The nanobody covered a largely helical surface of a Bacillaceae stress protein, where two helical stretches and the edge of a strand offered a mixture of charged, polar and nonpolar side chains.

Target: MNFCSNKYKNYPWQHIVFFKFNEKSTNEYEQCLLDVLLSFKKTIPGIIELTAAFNDTDELDRIQGFRLGLQIIFENKQSLIEYAMNPNHLYFQKQLGPVFENAIVVDYPLKYEKKK

Starting nanobody: EVQLVESGGGTVQPGGSLRLSCEVSGTISRIFRMGWDRQAPGKQRELVATIYRDGIAYYADSVKGRFAISRDKDKNTVYLEMNNLKPEDTAVYYCDVVTIDRRRREADDSWGQGTQVTVSS

Predicted starting complex, target first:
């Protein structure tokens, strides 16, 4: 077995993003951005699961200004790669630009097999 | 739910023009985007054009500069103006609508029955 090979390309992949918005943003604009994220499930191929919502934590001192979360499980790494260039994702990036301050992105494969 | 009725298909010669229409009824206040896909015999369905709630449009490279998507907000109708038609544009054209339910945090899609466009001499 070659552990340096592309064995991860067949596993589902978790994609997690938290967004921080600048002072030009409004609550309604951020709701419109959430609508775009929710649309991905029906418009972008290869998505197994998608959740998106505003930050609702009681840990207010740990928010660090990040108000919107996105979580996607893709069928495989290739689906995650193709997502970046999908028209609906590019539309989101265009709408995000004017109000964007920062984001945190976490990607990792879901390697657990439970069939033993 | 939403209902979609497509019209405007037909047969034209190469270089000709057609205008497709898709009238949408039902729960229209949650429409996020509207669009057109097409499927030629033996090929996979492909995106042709889409228009978002704010009027921004996207086009497939194969139709860019020849097709124009637009909507009439008063009638909840989306149009596809197809110019300089080519034989490879021959397909069944499907209207689609994506809606957002903010309470459920979910998207839904709806499709029309399709309208045939044939480009032949």
């Amino acid at each position: 077995m070659n552990f340096c090979s592309n064995k991860y390309k067949n596993y589902p992949w978790q994609h997690i993003v938290f967004f921080k918005f600048n002072e030009k943003s409004t609550n309604e604009y951020e709701q419109c951005l959430l609508d775009v994220l929710l649309s991905f499930k029906k418009t972008i191929p290869g998505i197994i699961e998608l959740t998106a919502a505003f930050n609702d934590t009681d840990e207010l001192d740990r928010i660090q200004g990040f108000r919107l979360g996105l979580q996607i499980i893709f069928e495989n790494k290739q689906s995650l790669i193709e997502y970046a260039m999908n028209p609906n994702h590019l539309y989101f990036q265009k709408q995000l630009g004017p109000v964007f301050e920062n984001a945190i992105v976490v990607d990792y494969p879901l390697k657990y097999e439970k069939k033993k | 739910e939403v209902q979609l009725v497509e019209s405007g298909g037909g047969t034209v010669q190469p270089g000709g023009s057609l205008r497709l229409s898709c009238e949408v009824s039902g729960t229209i206040s949650r429409i996020f985007r509207m669009g057109w896909d097409r499927q030629a015999p033996g090929k996979q369905r492909e995106l042709v054009a889409t228009i978002y709630r704010d009027g921004i449009a996207y086009y497939a490279d194969s139709v860019k500069g020849r097709f124009a998507i637009s909507r009439d907000k008063d009638k909840n109708t989306v149009y596809l103006e197809m110019n300089n038609l080519k034989p490879e544009d021959t397909a069944v054209y499907y209207c689609d609508v994506v809606t957002i339910d903010r309470r459920r945090r979910e998207a839904d899609d709806s499709w029309g029955q399709g309208t045939q466009v044939t480009v032949s001499s």

Residues are numbered sequentially along each chain, without an antibody numbering scheme. All structures and outcomes here were computed, and remain plausible predictions that no measurement has checked. Each trial edited the template, meaning the best design so far, and was compared with it.

## Trial 1: Y58R

Y58, in the binder's CDR2, rested against target P87. In predicted binding, Y58R was a large step backward from the template. No reliable pose emerged. An aromatic ring gives proline a broad, flat partner, which a flexible, charged arginine probably could not replace.

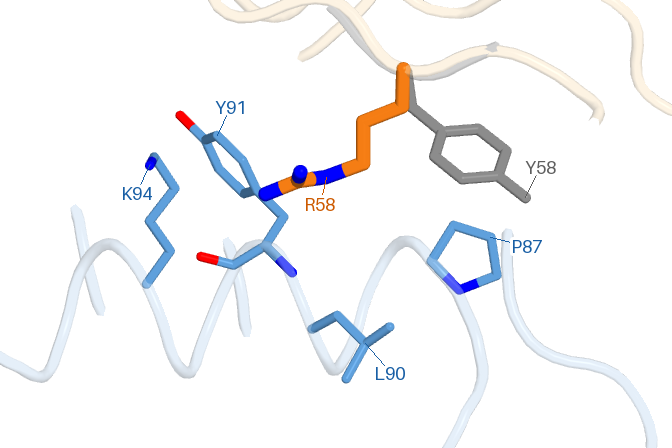
Y58R laid onto the template's pose near target P87 and Y91, with the old side chain gray, the new one orange and target residues blue. Dashes in these pictures mark polar contacts in a single prediction; a bond that most other predictions lack is treated as absent in the text.

## Trial 2: D54V

D54, also in CDR2, lay against target Y91 and hydrogen-bonded to it. Once D54V was in the sequence, predicted affinity was much lower. The binder had no convincing placement. Valine cannot accept a hydrogen bond, so the loop had likely lost a polar anchor.

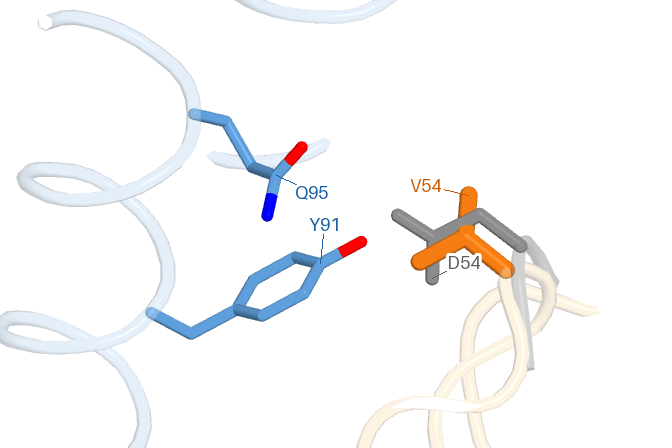
D54V with target Y91 and Q95.

## Trial 3: F32Q, Y52Q and D108E

In CDR1, F32 covered target D35, V36 and S39. In CDR2, Y52 hydrogen-bonded to target N88 and leaned on Y91, while D108 in CDR3 only grazed target K42. With F32Q, Y52Q and D108E together, modelled binding went down sharply, and the pose became uncertain. Losing two aromatic rings was a plausible cause, but this trial could not separate the edits.

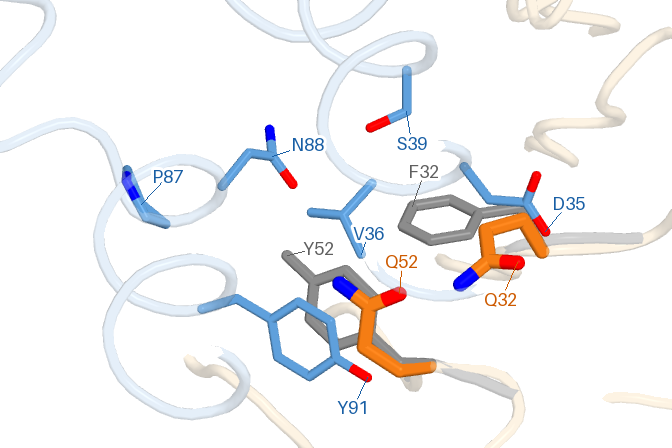
Y52Q and F32Q laid onto the template's pose near target D35, V36, S39, N88 and Y91.

## Trial 4: R105Q, E106L and A107E

In CDR3, R105 touched target L38 and A53, E106 brushed L38, and A107 met K42. When R105Q, E106L and A107E were introduced, predicted binding was weakened. The binder adopted a different pose. Q105 met target L34, L106 lay against target N27 and F54 and made a backbone hydrogen bond to Q31, and E107 found no lasting partner. The new contacts apparently did not make up for the old arrangement, though no single edit could be blamed.

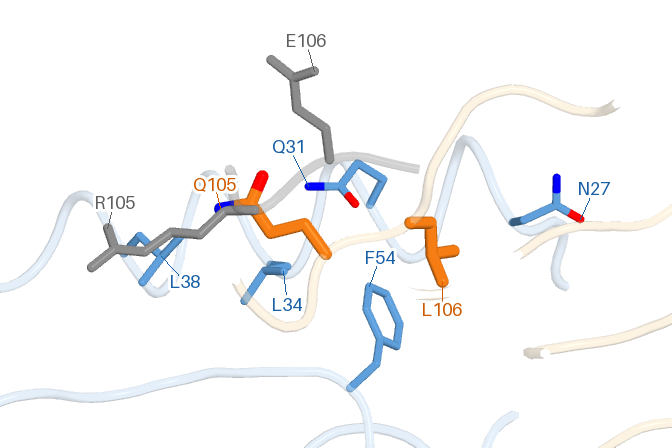
R105Q and E106L, with the old binder laid onto the new pose, near target N27, Q31, L34, L38 and F54.

## Trial 5: F32Y

This edit added a hydroxyl to the CDR1 ring that covered target D35, V36 and S39. For the binder carrying F32Y, computed association was strongly disfavored relative to the template. No dependable pose was found. The site beside target V36 may have had neither room nor a partner for a polar tip.

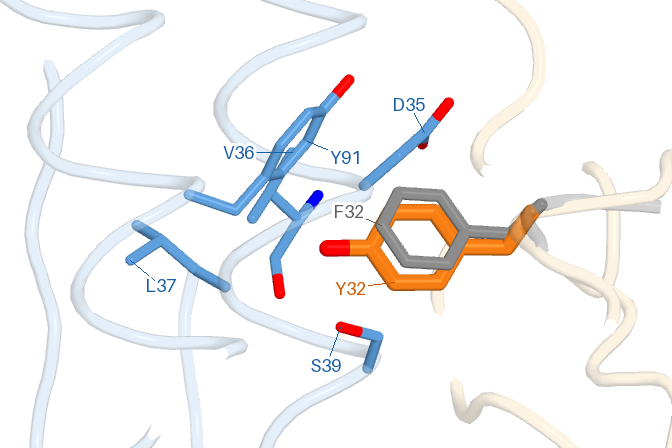
F32Y laid onto the template's pose near target D35, V36, S39 and Y91.

## Trial 6: I100L

I100, in CDR3, nestled among target D35, L38 and S39. In predicted binding, I100L fell far behind the template, and the complex had no settled geometry. Leucine matches isoleucine in size but branches farther from the backbone, which suggested that shape mattered here as well as nonpolar character.

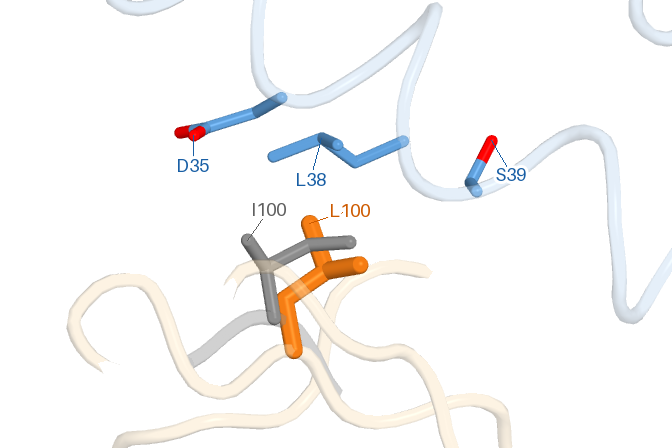
I100L with target D35, L38 and S39.

## Trial 7: Y52R

The binder's Y52 combined a hydrogen bond to target N88 with packing against Y91. With Y52R in the sequence, expected affinity was far lower. The binder could not be placed with confidence. Arginine can donate hydrogen bonds, but probably lacked the rigid ring that served both target residues at once.

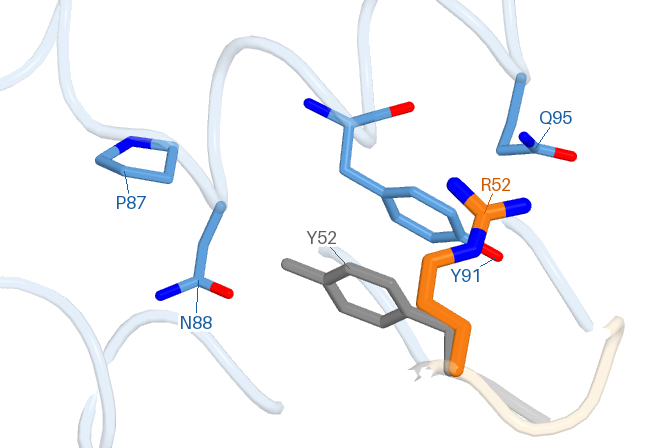
Y52R laid onto the template's pose near target P87, N88 and Y91.

## Trial 8: R102Y

R102, in CDR3, formed salt bridges with target E28 and D35 and lay along Q31 and D35. On the edit R102Y, modelled binding dropped steeply, leaving no trustworthy pose. A neutral tyrosine presumably could not stand in for a positive charge between two carboxylates.

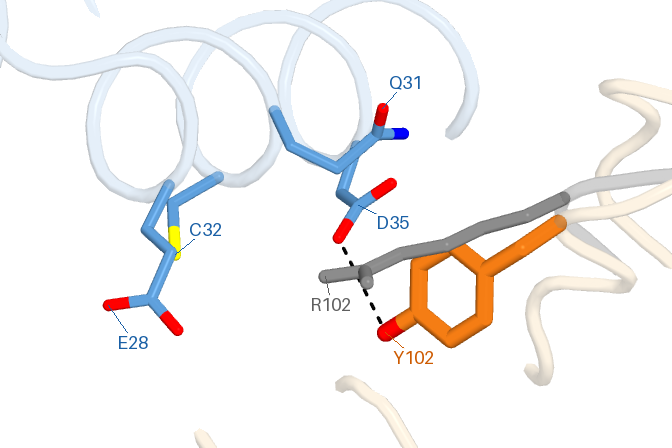
R102Y with target E28, Q31, C32 and D35.

## Trial 9: Y52Q

This edit tested glutamine alone in place of the CDR2 tyrosine that engaged target N88 and Y91. When Y52Q entered the template, predicted binding was greatly weakened, with no well-defined pose. It was thus enough to cause a loss like that of trial 3. As with arginine, hydrogen-bonding ability without the ring seemed insufficient.

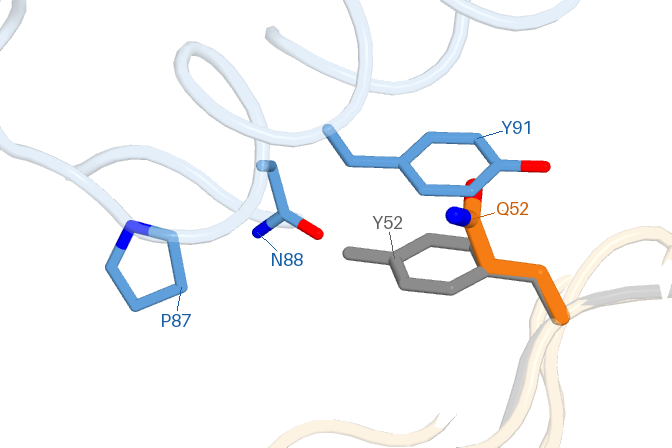
Y52Q laid onto the template's pose near target P87, N88 and Y91.

## Trial 10: R33G

R33, in CDR1, rested on target T43. For the binder carrying R33G, computed association was heavily disfavored, and its position on the target was unresolved. Glycine removed the whole side chain and may also have loosened the loop, so the result did not show that the charge was needed.

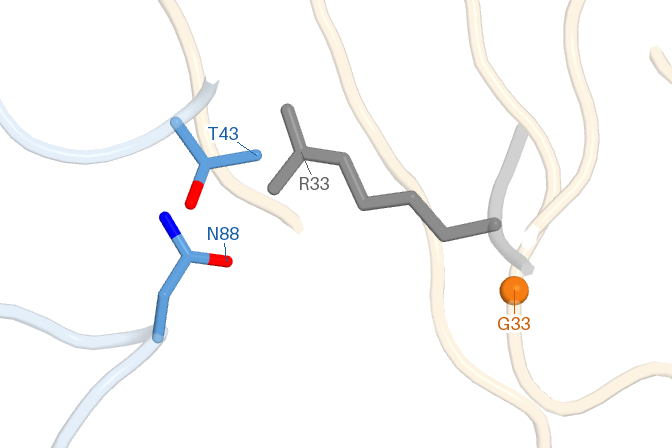
R33G with target T43 and N88.

## Trial 11: I100V

This edit removed one carbon from the CDR3 isoleucine that touched target D35, L38 and S39. In predicted binding, I100V was a step backward. V100 still reached all three residues. Valine shares isoleucine's branching near the backbone, which may explain why it fared less badly than leucine, but it probably filled the space less completely.

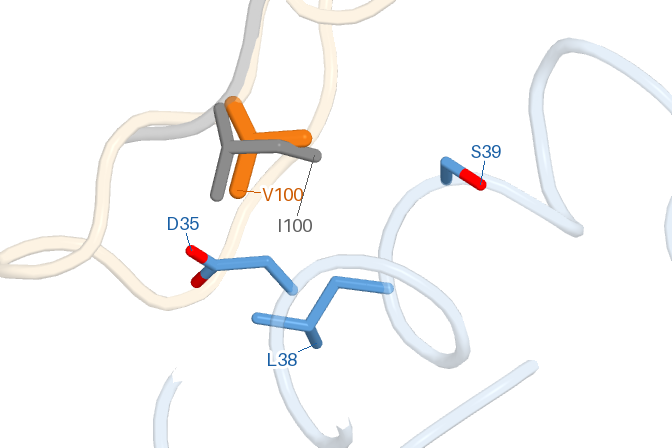
I100V with target D35, L38 and S39.

## Trial 12: R102M

Methionine here replaced the CDR3 arginine that bridged target E28 and D35. Once R102M was present, expected affinity was much lower, and no credible pose remained. Neither a long, flexible chain nor the earlier aromatic ring had substituted for arginine, pointing to charge as the likely requirement.

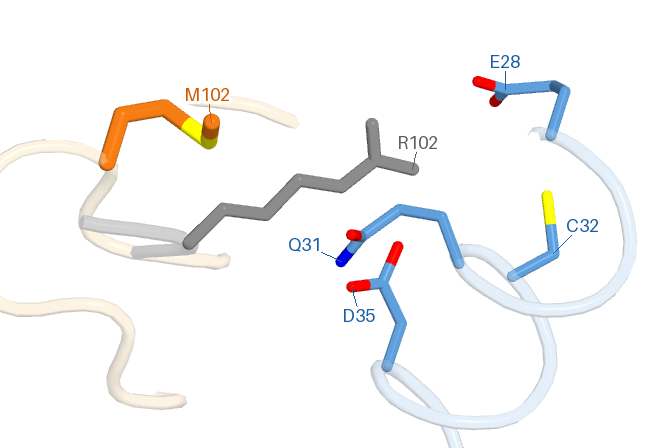
R102M laid onto the template's pose near target E28, Q31, C32 and D35.

## Trial 13: R53F

R53, in CDR2, made only glancing contact with target D35. With R53F, modelled binding went up. F53 lightly touched target C32 and Y91. Elsewhere, binder F32 gained contact with target Y91, and binder V98 with target T43. The new ring's own contacts were too sparse to explain the gain, though it may have helped its neighbors settle. R53F was carried into the template.

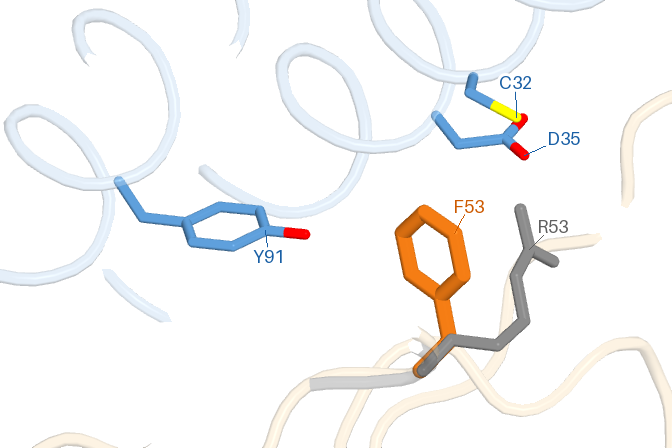
R53F with target C32, D35 and Y91.

## Trial 14: F32I

In the updated template, F32 of CDR1 lay against target V36, S39 and Y91. When F32I was introduced, predicted binding improved. I32 sat on target D35 and V36. Binder R30 gained a salt bridge to target D35 and binder V98 reached target S39, while binder A107 lost contact with target K42. Unlike tyrosine, tried on the earlier template, isoleucine was compact and wholly nonpolar, and may have let the loop fit more closely. F32I was retained.

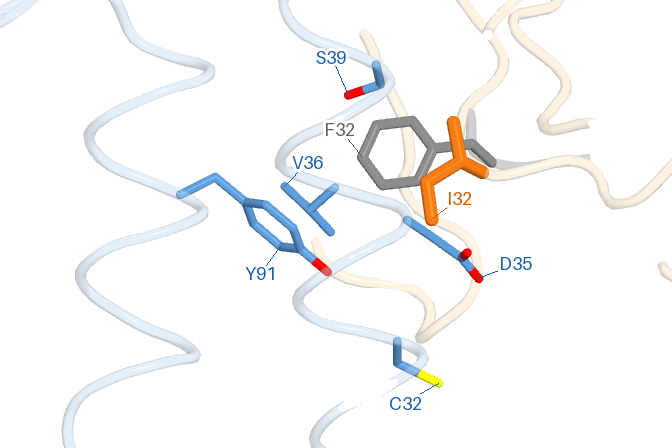
F32I with target D35, V36, S39 and Y91.

## Trial 15: R105N

R105, in CDR3, lay against target L38 and A53. For the binder carrying R105N, computed association was on par with the template. N105 kept the L38 contact and hydrogen-bonded to the backbone of target A52, while binder V98 lost touch with target T43. The gains and losses may have cancelled, and the template stayed unchanged.

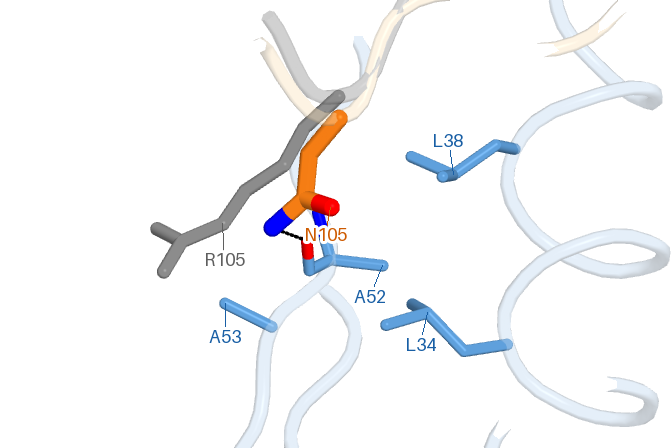
R105N with target L34, L38, A52 and A53.

## Trial 16: R33L, I56V and R105N

R33 in CDR1 touched target T43 and, in this template, hydrogen-bonded to N88. I56 in CDR2 rested on target Y91, and R105 in CDR3 on target L38 and A53. In predicted binding, R33L, I56V and R105N together were an improvement over the template.

L33 kept the contact with target T43 without the hydrogen bond, V56 stayed on Y91, and N105 touched L38 and bonded to the A52 backbone. Binder V98 exchanged target T43 for K42, and binder R102 stopped packing on target D35 but kept the salt bridge. Since R105N alone had made little difference, the gain probably involved the other edits or the combination, though the contacts did not explain it. All three were kept.

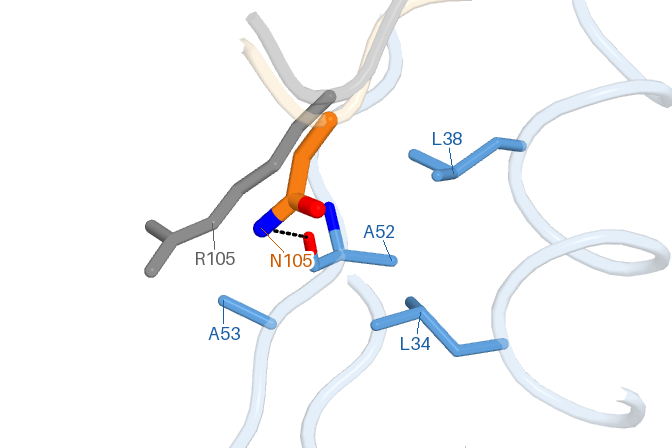
R105N with target L34, L38, A52 and A53.

## The resulting design

The best design carried F32I, R33L, R53F, I56V and R105N. It had a confidently modelled interface and was predicted to bind far better than the starting nanobody.

Final nanobody: EVQLVESGGGTVQPGGSLRLSCEVSGTISRIILMGWDRQAPGKQRELVATIYFDGVAYYADSVKGRFAISRDKDKNTVYLEMNNLKPEDTAVYYCDVVTIDRRRNEADDSWGQGTQVTVSS

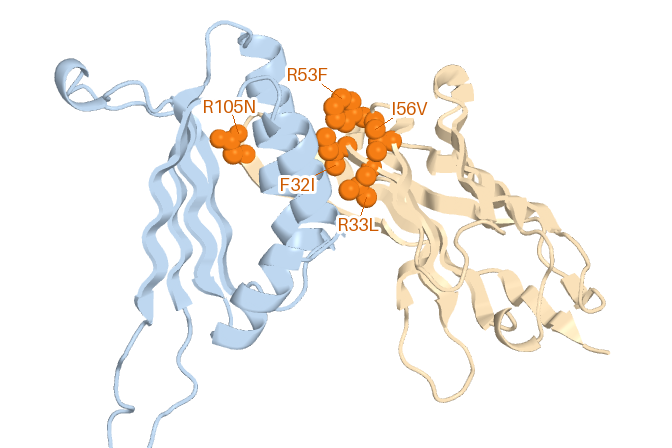
The final complex, with the target pale blue, the binder pale orange and the side chains that differ from the start as orange spheres.

## What the target wanted

Around target P87, N88 and Y91, the predictions favored tyrosines at binder positions 52 and 58 and a hydrogen-bonding aspartate at 54. Target E28 and D35 called for arginine at binder 102, with binder R30 adding a further salt bridge to D35. Along target D35 to T43, the favored side chains were nonpolar and closely fitted: isoleucine at binder 32 and 100, with leucine acceptable at 33. Phenylalanine was preferred to arginine at binder 53, near target C32, while binder 105 accepted either arginine or asparagine.

On the binder, the predictions argued against replacing the CDR2 tyrosines with flexible polar residues, putting valine at 54 or neutralizing 102. They also disfavored glycine at 33, tyrosine at 32, and even the conservative changes to leucine or valine at 100.